# Side-chain changes in a minibinder against a bacterial peroxiredoxin

A binding site made largely of loops poses a mixed chemical problem. Exposed backbone groups and charged side chains lie beside nonpolar prolines and isoleucines, so a binder must cover greasy surface while compensating the polar groups it removes from water. The target here, a bacterial thioredoxin-dependent peroxiredoxin, presented such a site to an 84-residue helical minibinder. All structures and binding effects described were computed, not measured.

Target sequence: MYMLKENVSAPDFKLIDQNNKIHTLSDYKGKWIVIYFYPRDNSPGCTTEAKNFRDNVDKFKKLNTEVIGISPDSPLSHKKFTDQYNLPIILLSDPEKEVISKYHAGGIITKRISYLINPDGVIKKVYPTVNPAKHAEEILSDLEEFRN

Starting binder sequence: SEREKRLKRNLDRLFDLLSDLAQAILNYKTAVNLYYKAKAGYDPKDEESRKLLEAIIADTLFYKDLIKFIIKLIEKQIIKVEES

Modelled complex:
């Protein structure tokens, strides 16, 4: 219904990426995580969003931050999507929408919302309103504030 | 009370529909912005330019119809809240 609240533990997950590798939340302990939910691969808005993260990936790495996208699409769909646009980010497949539901990103269609999670697995920022073309810069600005 | 529980469920459903509407409007705005950018660079002789514009037009129409659909669902849900 509403997004998850800031300063609570992020829900666990276990999902497969575009290369059929399994990822869990605990795999990222010690790193910041951006989890961004999006409706579907290859739509114009989702492509814009993924390219925006791609173009900023080195800045996220300098801030010890991993960018992870989650949608209901299959691992094969994610693979085609990342290959076509040279996306170096991790895309996780949630076809049953279990993780989408746990993060309150469900609805008539999967919502475009994001969470910033700290190295201890605690949600530090929620993004209910995402502009795909500027979202990476928005998150990078927030990360700089939390470093101080 | 049973009435309080029914009202809470109906209000929760209304909030869910409002959230879906907000997301649909944001996606519509994104599609419209992308449409104008794609139209400015449109090359009818380039297959990729044609495919991109077609995809954006389809998205624009889809979200426009989705907005109308969600508004109808909201109208029905408001009646359920009033009847609670």
């Amino acid at each position: 219904m509403y997004m998850l609240k800031e300063n609570v533990s992020a829900p666990d997950f276990k999902l497969i990426d575009q290369n059929n590798k399994i990822h869990t939340l605990s795999d990222y302990k010690g790193k910041w995580i951006v989890i961004y939910f999006y409706p579907r691969d290859n739509s114009p808005g989702c492509t814009t969003e993924a390219k925006n993260f791609r173009d900023n990936v080195d800045k996220f790495k300098k801030l010890n931050t991993e960018v992870i996208g989650i949608s209901p699409d299959s691992p094969l769909s994610h693979k085609k999507f990342t290959d076509q646009y040279n996306l170096p980010i991790i895309l996780l497949s949630d076809p049953e929408k279990e993780v989408i539901s746990k993060y309150h990103a469900g609805g008539i269609i999967t919502k475009r919302i994001s969470y910033l999670i700290n190295p201890d697995g605690v949600i530090k920022k929620v993004y209910p309103t995402v502009n795909p073309a500027k979202h990476a810069e928005e998150i990078l600005s927030d990360l700089e504030e939390f470093r101080n | 009370s049973e009435r309080e529980k029914r009202l809470k469920r109906n209000l929760d459903r209304l909030f869910d529909l409002l959230s879906d509407l907000a997301q649909a409007i944001l996606n519509y705005k994104t599609a419209v912005n992308l449409y104008y950018k794609a139209k400015a660079g449109y090359d009818p002789k380039d297959e990729e330019s044609r495919k991109l514009l077609e995809a954006i037009i389809a998205d624009t129409l889809f979200y426009k119809d989705l907005i109308k659909f969600i508004i109808k669902l909201i109208e029905k849900q408001i009646i359920k809240v009033e009847e609670s």

Each variant was made from, and compared with, the best design so far, called the working design. Target residues are identified as such; all others belong to the binder.

## 1. D20L/Y63W

D20L/Y63W was predicted to bind far worse than the starting design and was not kept. Asp20, on helix 1, had formed a salt bridge with target Lys111 and a hydrogen bond to the backbone of target Ile108, while Tyr63, on helix 2, had rested against target Ile109. Leucine can make neither polar interaction, and tryptophan needs more room than tyrosine. The variant could not be placed reliably on the target, so either explanation remained an inference.

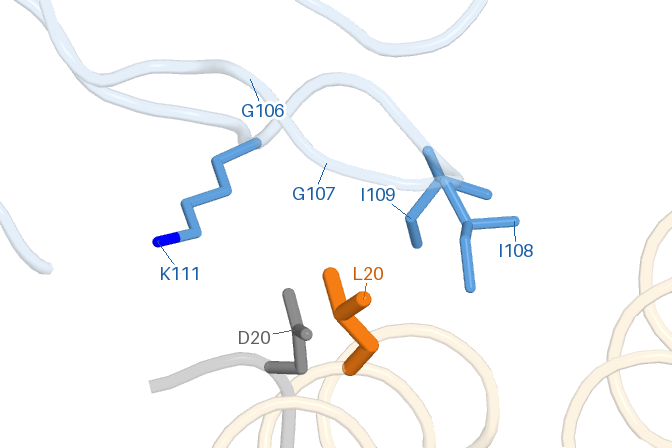
D20L, with the old side chain in gray, the new one in orange, and target residues including Ile108 and Lys111 in blue. Throughout, dashed lines are the polar contacts of just the one model drawn; the text follows the consensus of the predictions, so the two can differ.

## 2. N33S/D59E

N33S/D59E was expected to enhance affinity and became the working design. On helix 2, Asp59 had paired with target Arg40 and touched target Pro44. Glu59 kept the proline contact and, in place of the salt bridge, hydrogen-bonded to target Ser43 and the backbone of target Gly45. Its extra methylene plausibly brought the carboxylate within reach of these groups. Asp16 also gained a hydrogen bond to the backbone of target Met1. Position 33, on helix 1, made no persistent contact before or after, although its effect was not tested separately.

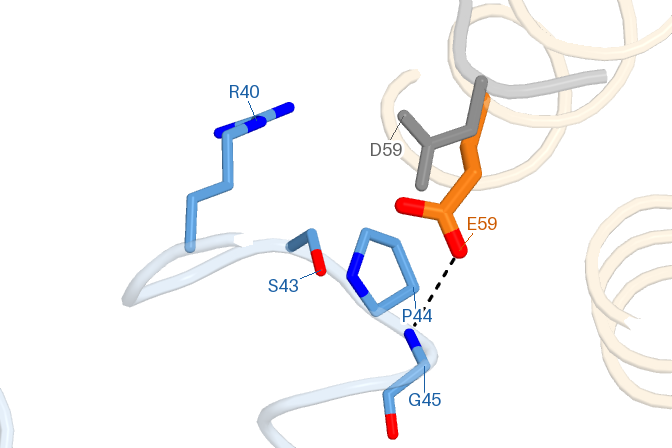
D59E beside target Arg40, Ser43, Pro44 and Gly45.

## 3. N27Y/T30Y

With N27Y/T30Y, computed binding went down sharply, and the working design stood. On helix 1, Asn27 had hydrogen-bonded to target Arg112. Tyr27 spread across target Pro39, Ile109, Lys111 and Arg112 and bonded to the target backbone at Thr110 and Arg112. Tyr30 kept threonine's contact with target Pro132 and added target Gly45. However, Gln23 lost its hydrogen bonds to the target backbone, and Glu59 its bond to target Ser43. The rings may have gained their contacts by displacing more valuable ones.

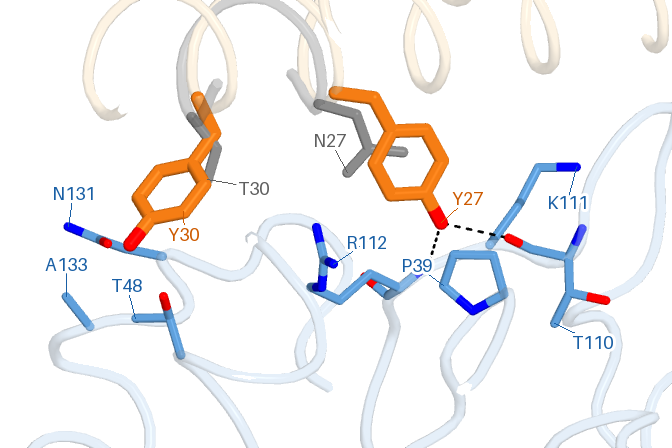
N27Y/T30Y among target residues including Pro39, Thr110, Lys111 and Arg112.

## 4. F15V/K37F

F15V/K37F was predicted to be roughly neutral and was not adopted. Both positions lie on helix 1. Phe15 had lain against target Met1 and Tyr2, contacts that the smaller valine did not maintain, and neither lysine nor phenylalanine at position 37 engaged the target steadily. Covering the target's N-terminus with a ring thus seemed to matter little, unless the changes offset each other.

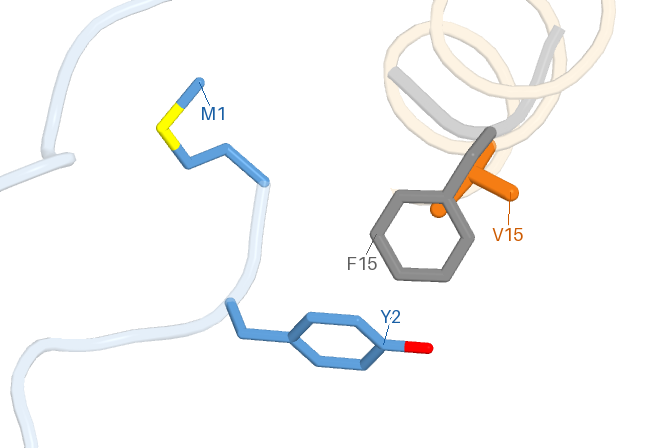
F15V next to target Met1 and Tyr2.

## 5. D20H/L73K

D20H/L73K was expected to reduce affinity greatly and was set aside. His20 retained the hydrogen bond to the backbone of target Ile108 and added one to that of target Gly106, but met target Lys111 without a salt bridge. On helix 2, Lys73 lost leucine's glancing contact with target Ile108. Elsewhere, Asp16 formed a salt bridge and Ser19 a hydrogen bond with target Lys111, and Phe69 reached target Ile108. These gains may not have compensated for the missing carboxylate at position 20, though the new charge at position 73 could also have contributed.

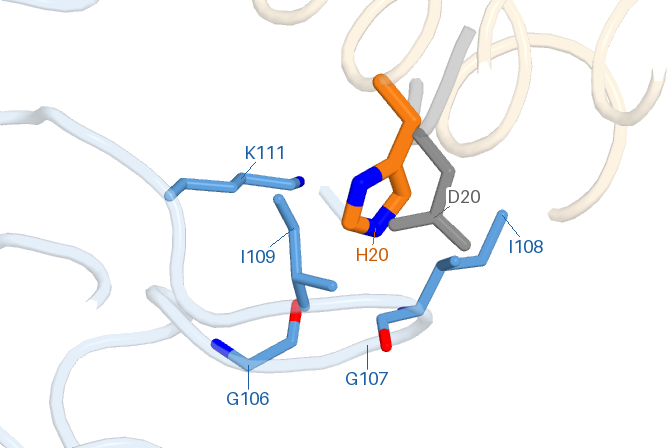
D20H with the target segment from Gly106 to Ile109 and target Lys111.

## 6. Q23Y/K39I

The helix 1 pair Q23Y/K39I was predicted to be strongly deleterious and was dropped. Gln23 had leaned on target Lys111 while hydrogen-bonding to the backbone of target Arg112 and Pro128; Lys39 had no lasting contact. No dependable model of the complex emerged. A likely difficulty was that tyrosine cannot reproduce the compact donor and acceptor arrangement with which an amide can bridge separate loops.

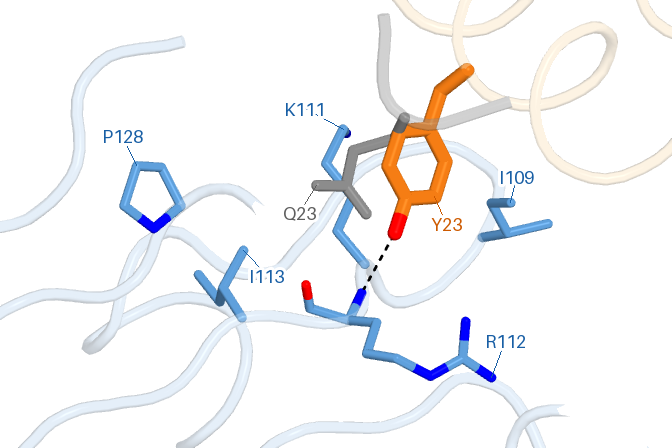
Q23Y near target Lys111, Arg112 and Pro128.

## 7. L26N/Y36K

Computed binding went up with L26N/Y36K, and both helix 1 changes were carried forward. Leu26 had sat against target Thr129, whereas Asn26 hydrogen-bonded to the backbone of target Val130. An amide of similar size may suit this loop better than a hydrocarbon because it gives exposed backbone a partner. Neither Tyr36 nor Lys36 contacted the target consistently, but an indirect contribution could not be excluded.

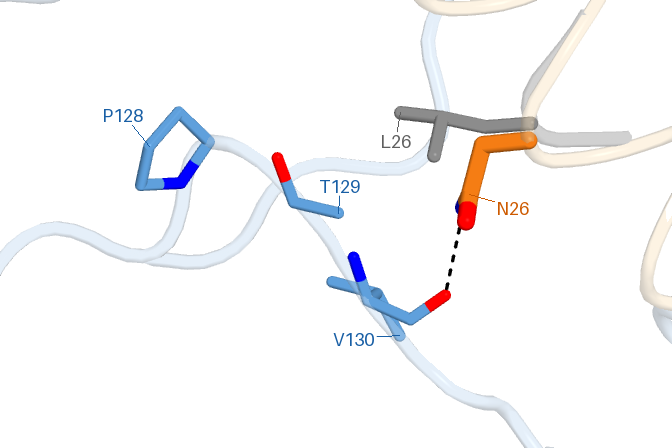
L26N alongside target Pro128, Thr129 and Val130.

## 8. E59K/I70S

E59K/I70S was expected to hurt binding severely, leaving the working design unchanged. Glu59 had hydrogen-bonded to target Ser43 and Gly45, and Ile70, further along helix 2, had covered target Ile108. Lysine reversed the charge near target Arg40, and serine removed nonpolar surface. Either could have been costly, but the variant's binding geometry was too uncertain to show what happened.

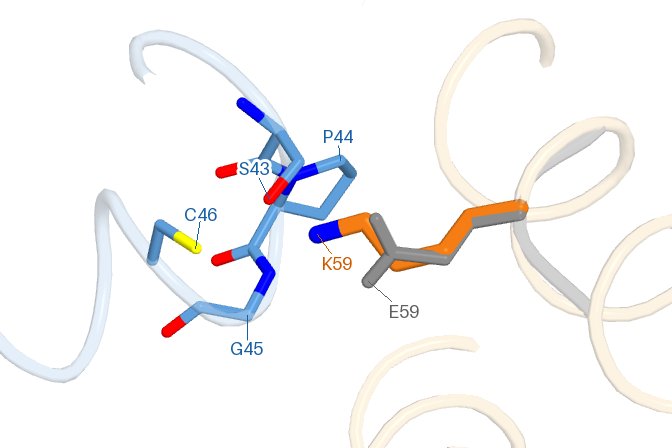
E59K, with the variant laid onto the earlier design's pose, beside target Ser43, Pro44, Gly45 and Cys46.

## 9. N26L/I70F

N26L/I70F was predicted to bind much worse and was not retained. Restoring leucine exchanged the hydrogen bond to target Val130 for the former contact with target Thr129. Phe70 still touched target Ile108, but Asp20 lost both its packing and its backbone hydrogen bond there, and Gln23 no longer rested on target Arg112. The larger ring may have shifted the binder against this loop, compounding the reversion.

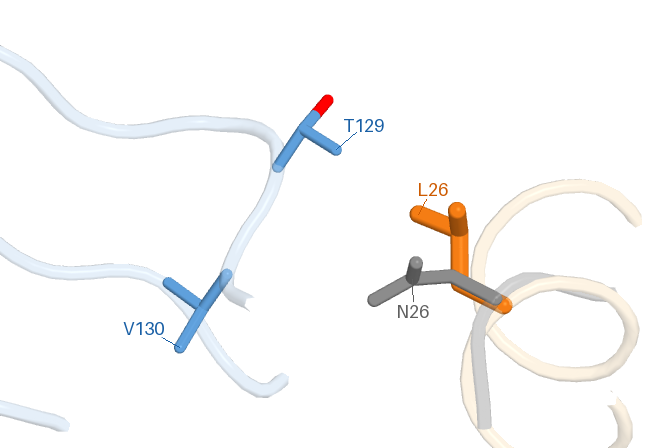
N26L beside target Thr129 and Val130.

## 10. Q23S/L34N

For Q23S/L34N, computed binding went down steeply, and neither change was kept. Ser23 stayed against target Lys111 but made no hydrogen bonds to target Arg112 or Pro128, presumably because it was too short. Further along helix 1, Asn34 gave up leucine's nonpolar contact with target Pro44. Glu59 also lost its bond to target Ser43. With polar and nonpolar contacts disappearing together, the cost could not be assigned to either change.

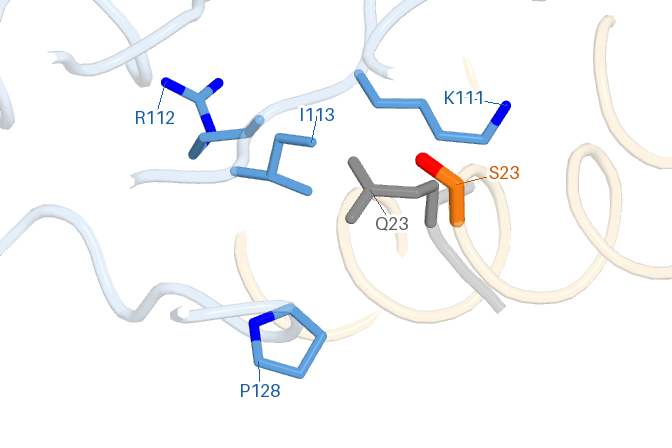
Q23S with target Lys111, Arg112, Ile113 and Pro128.

## 11. E59Y/Y63M

The helix 2 changes E59Y/Y63M were expected to reduce affinity substantially and were discarded. Tyr59 lay against target Ser43 and Pro44 without glutamate's hydrogen bonds. Met63 only grazed target Ile109, where tyrosine had packed, and neighboring Phe62 lost its contact with that residue too. The variant appeared to loosen both a polar anchor and a hydrophobic patch.

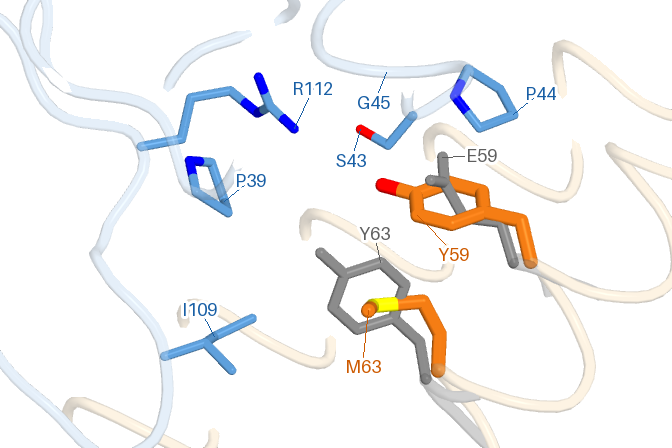
E59Y/Y63M with target residues including Ser43, Pro44, Gly45 and Ile109.

## 12. Q23F/E75K

Q23F/E75K was predicted to be highly deleterious, so the working design stayed. Phe23 contacted the target from Ile109 through Arg112, but its ring could not replace glutamine's hydrogen bonds. Asp20 lost its bond to the backbone of target Ile108, and Glu59 its bonds to target Ser43 and Gly45, suggesting that bulk at position 23 disturbed the wider interface. Position 75, on helix 2, had no stable target contact with either charge.

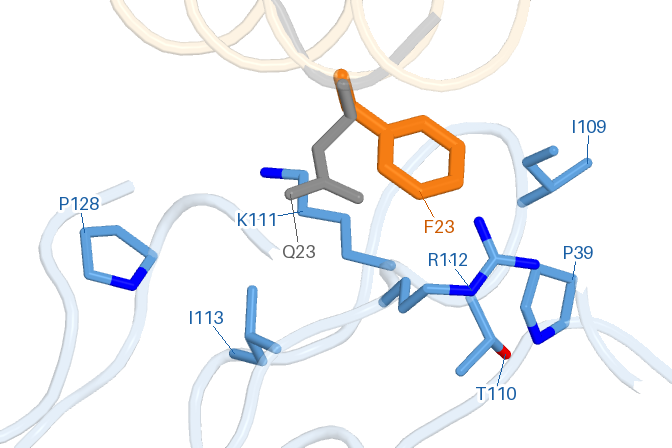
Q23F among target Pro39, Ile109 through Ile113, and Pro128.

## 13. I56T/E75K

I56T/E75K was expected to help binding and became the working design. On helix 2, Thr56 touched target Pro44 as isoleucine had, and Lys75 again made no steady contact. Ala55 now also met target Pro44, and Phe15 regained a contact with target Met1 that had lapsed in variant 7. The smaller threonine may have let the helix settle closer, though the contacts did not clearly explain the gain. The presence of E75K here pointed to Q23F as the likelier liability in variant 12.

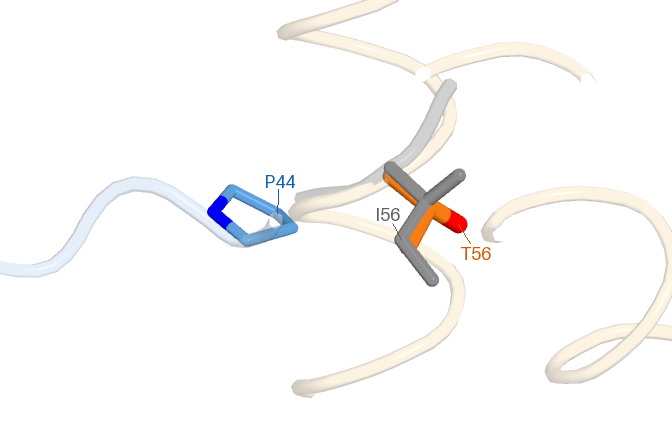
I56T next to target Pro44.

## 14. L34F/A55G

L34F/A55G was predicted to bind far worse and was not carried forward. Phe34 extended beyond leucine's contact with target Pro44 to target Gly45, Thr48 and Pro132, while Gly55 kept only a trace of alanine's contact with target Pro44. Glu59 lost its bond to target Ser43 and a salt bridge with target Arg40 that was present in the working design. The ring may have crowded this region, and glycine may also have destabilized helix 2.

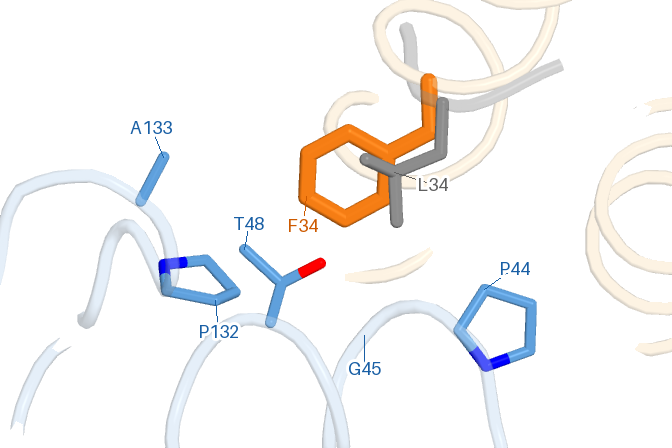
L34F near target Pro44, Gly45, Thr48 and Pro132.

## 15. L34F/T56V

Computed binding went down with L34F/T56V, which was not adopted. Phe34 again reached past target Pro44 to Gly45 and Thr48, Val56 preserved threonine's contact with target Pro44, and Asp20 slipped off target Gly107. A second decline with phenylalanine suggested that leucine fitted position 34 better, although removal of the threonine hydroxyl could also have mattered.

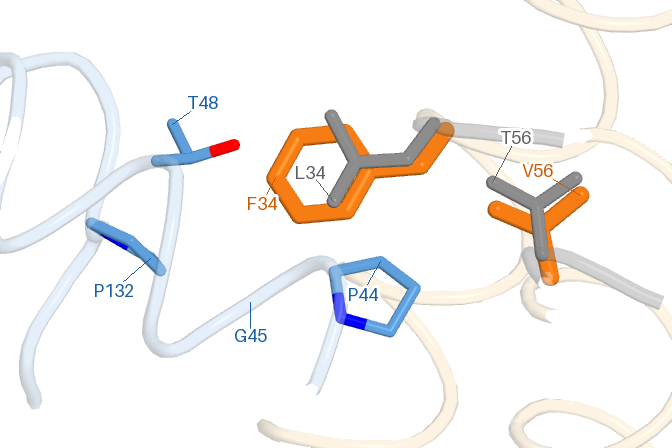
L34F/T56V with target Pro44, Gly45, Thr48 and Pro132.

## 16. D16I/A55L

D16I/A55L was expected to hurt binding greatly and was set aside. On helix 1, Asp16 had touched target Met1 and hydrogen-bonded to its backbone; Ile16 did neither. Leu55 contacted target Pro44 as alanine had. The lost hydrogen bond or excess bulk against the proline could have been responsible, but the contacts did not distinguish them.

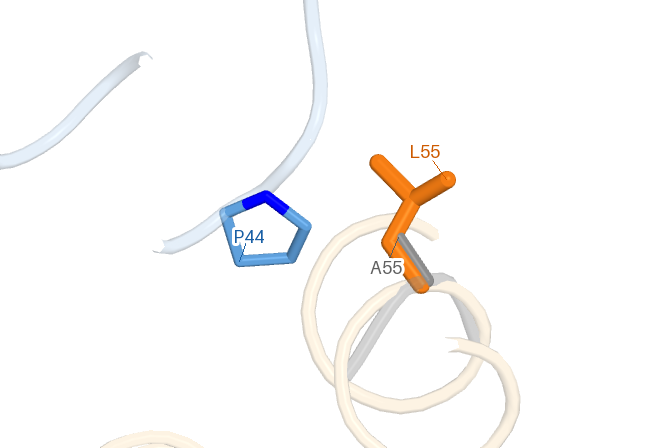
A55L beside target Pro44.

## The resulting design and the target's preferences

The best design overall was variant 13, which carried L26N/N33S/Y36K/I56T/D59E/E75K. It was predicted to bind far better than the start, and its interface was modelled with confidence.

Final binder sequence: SEREKRLKRNLDRLFDLLSDLAQAINNYKTAVSLYKKAKAGYDPKDEESRKLLEATIAETLFYKDLIKFIIKLIKKQIIKVEES

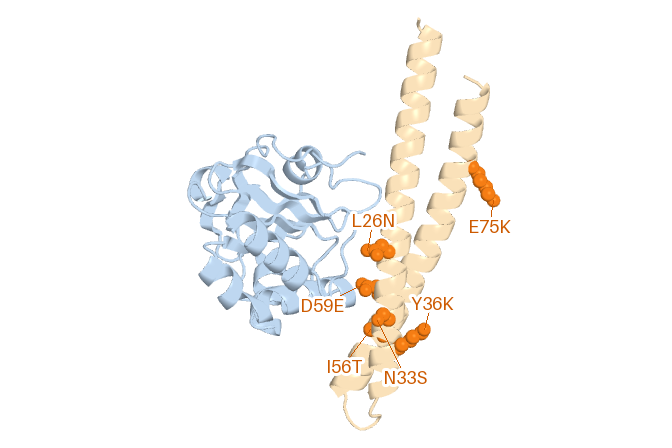
The whole final complex, with the target in pale blue, the binder in pale orange and side chains that differ from the start as orange spheres.

Because changes came in pairs, preferences at single positions remained inferences. On helix 1, the predictions favored polar side chains matched to the target's loops: aspartate at position 20 for target Lys111 and the Ile108 backbone, glutamine at 23 for the backbone of target Arg112 and Pro128, and asparagines at 26 and 27 for target Val130 and Arg112, respectively. At the target's N-terminus, Asp16 seemed more worth preserving than Phe15. On helix 2, they favored glutamate at 59, facing target Arg40, Ser43 and Gly45.

Around these anchors, the predictions favored small to medium side chains against target Pro44 (Leu34, Ala55 and Thr56) and Pro132 (Thr30), with hydrophobic cover for target Ile109 (Phe62, Tyr63 and Leu66) and Ile108 (Phe69 and Ile70). They disfavored variants that removed the carboxylate at 20 or 59, shortened Gln23, or placed aromatic rings at 23, 27, 30, 34 or 70, where added bulk often coincided with lost hydrogen bonds elsewhere.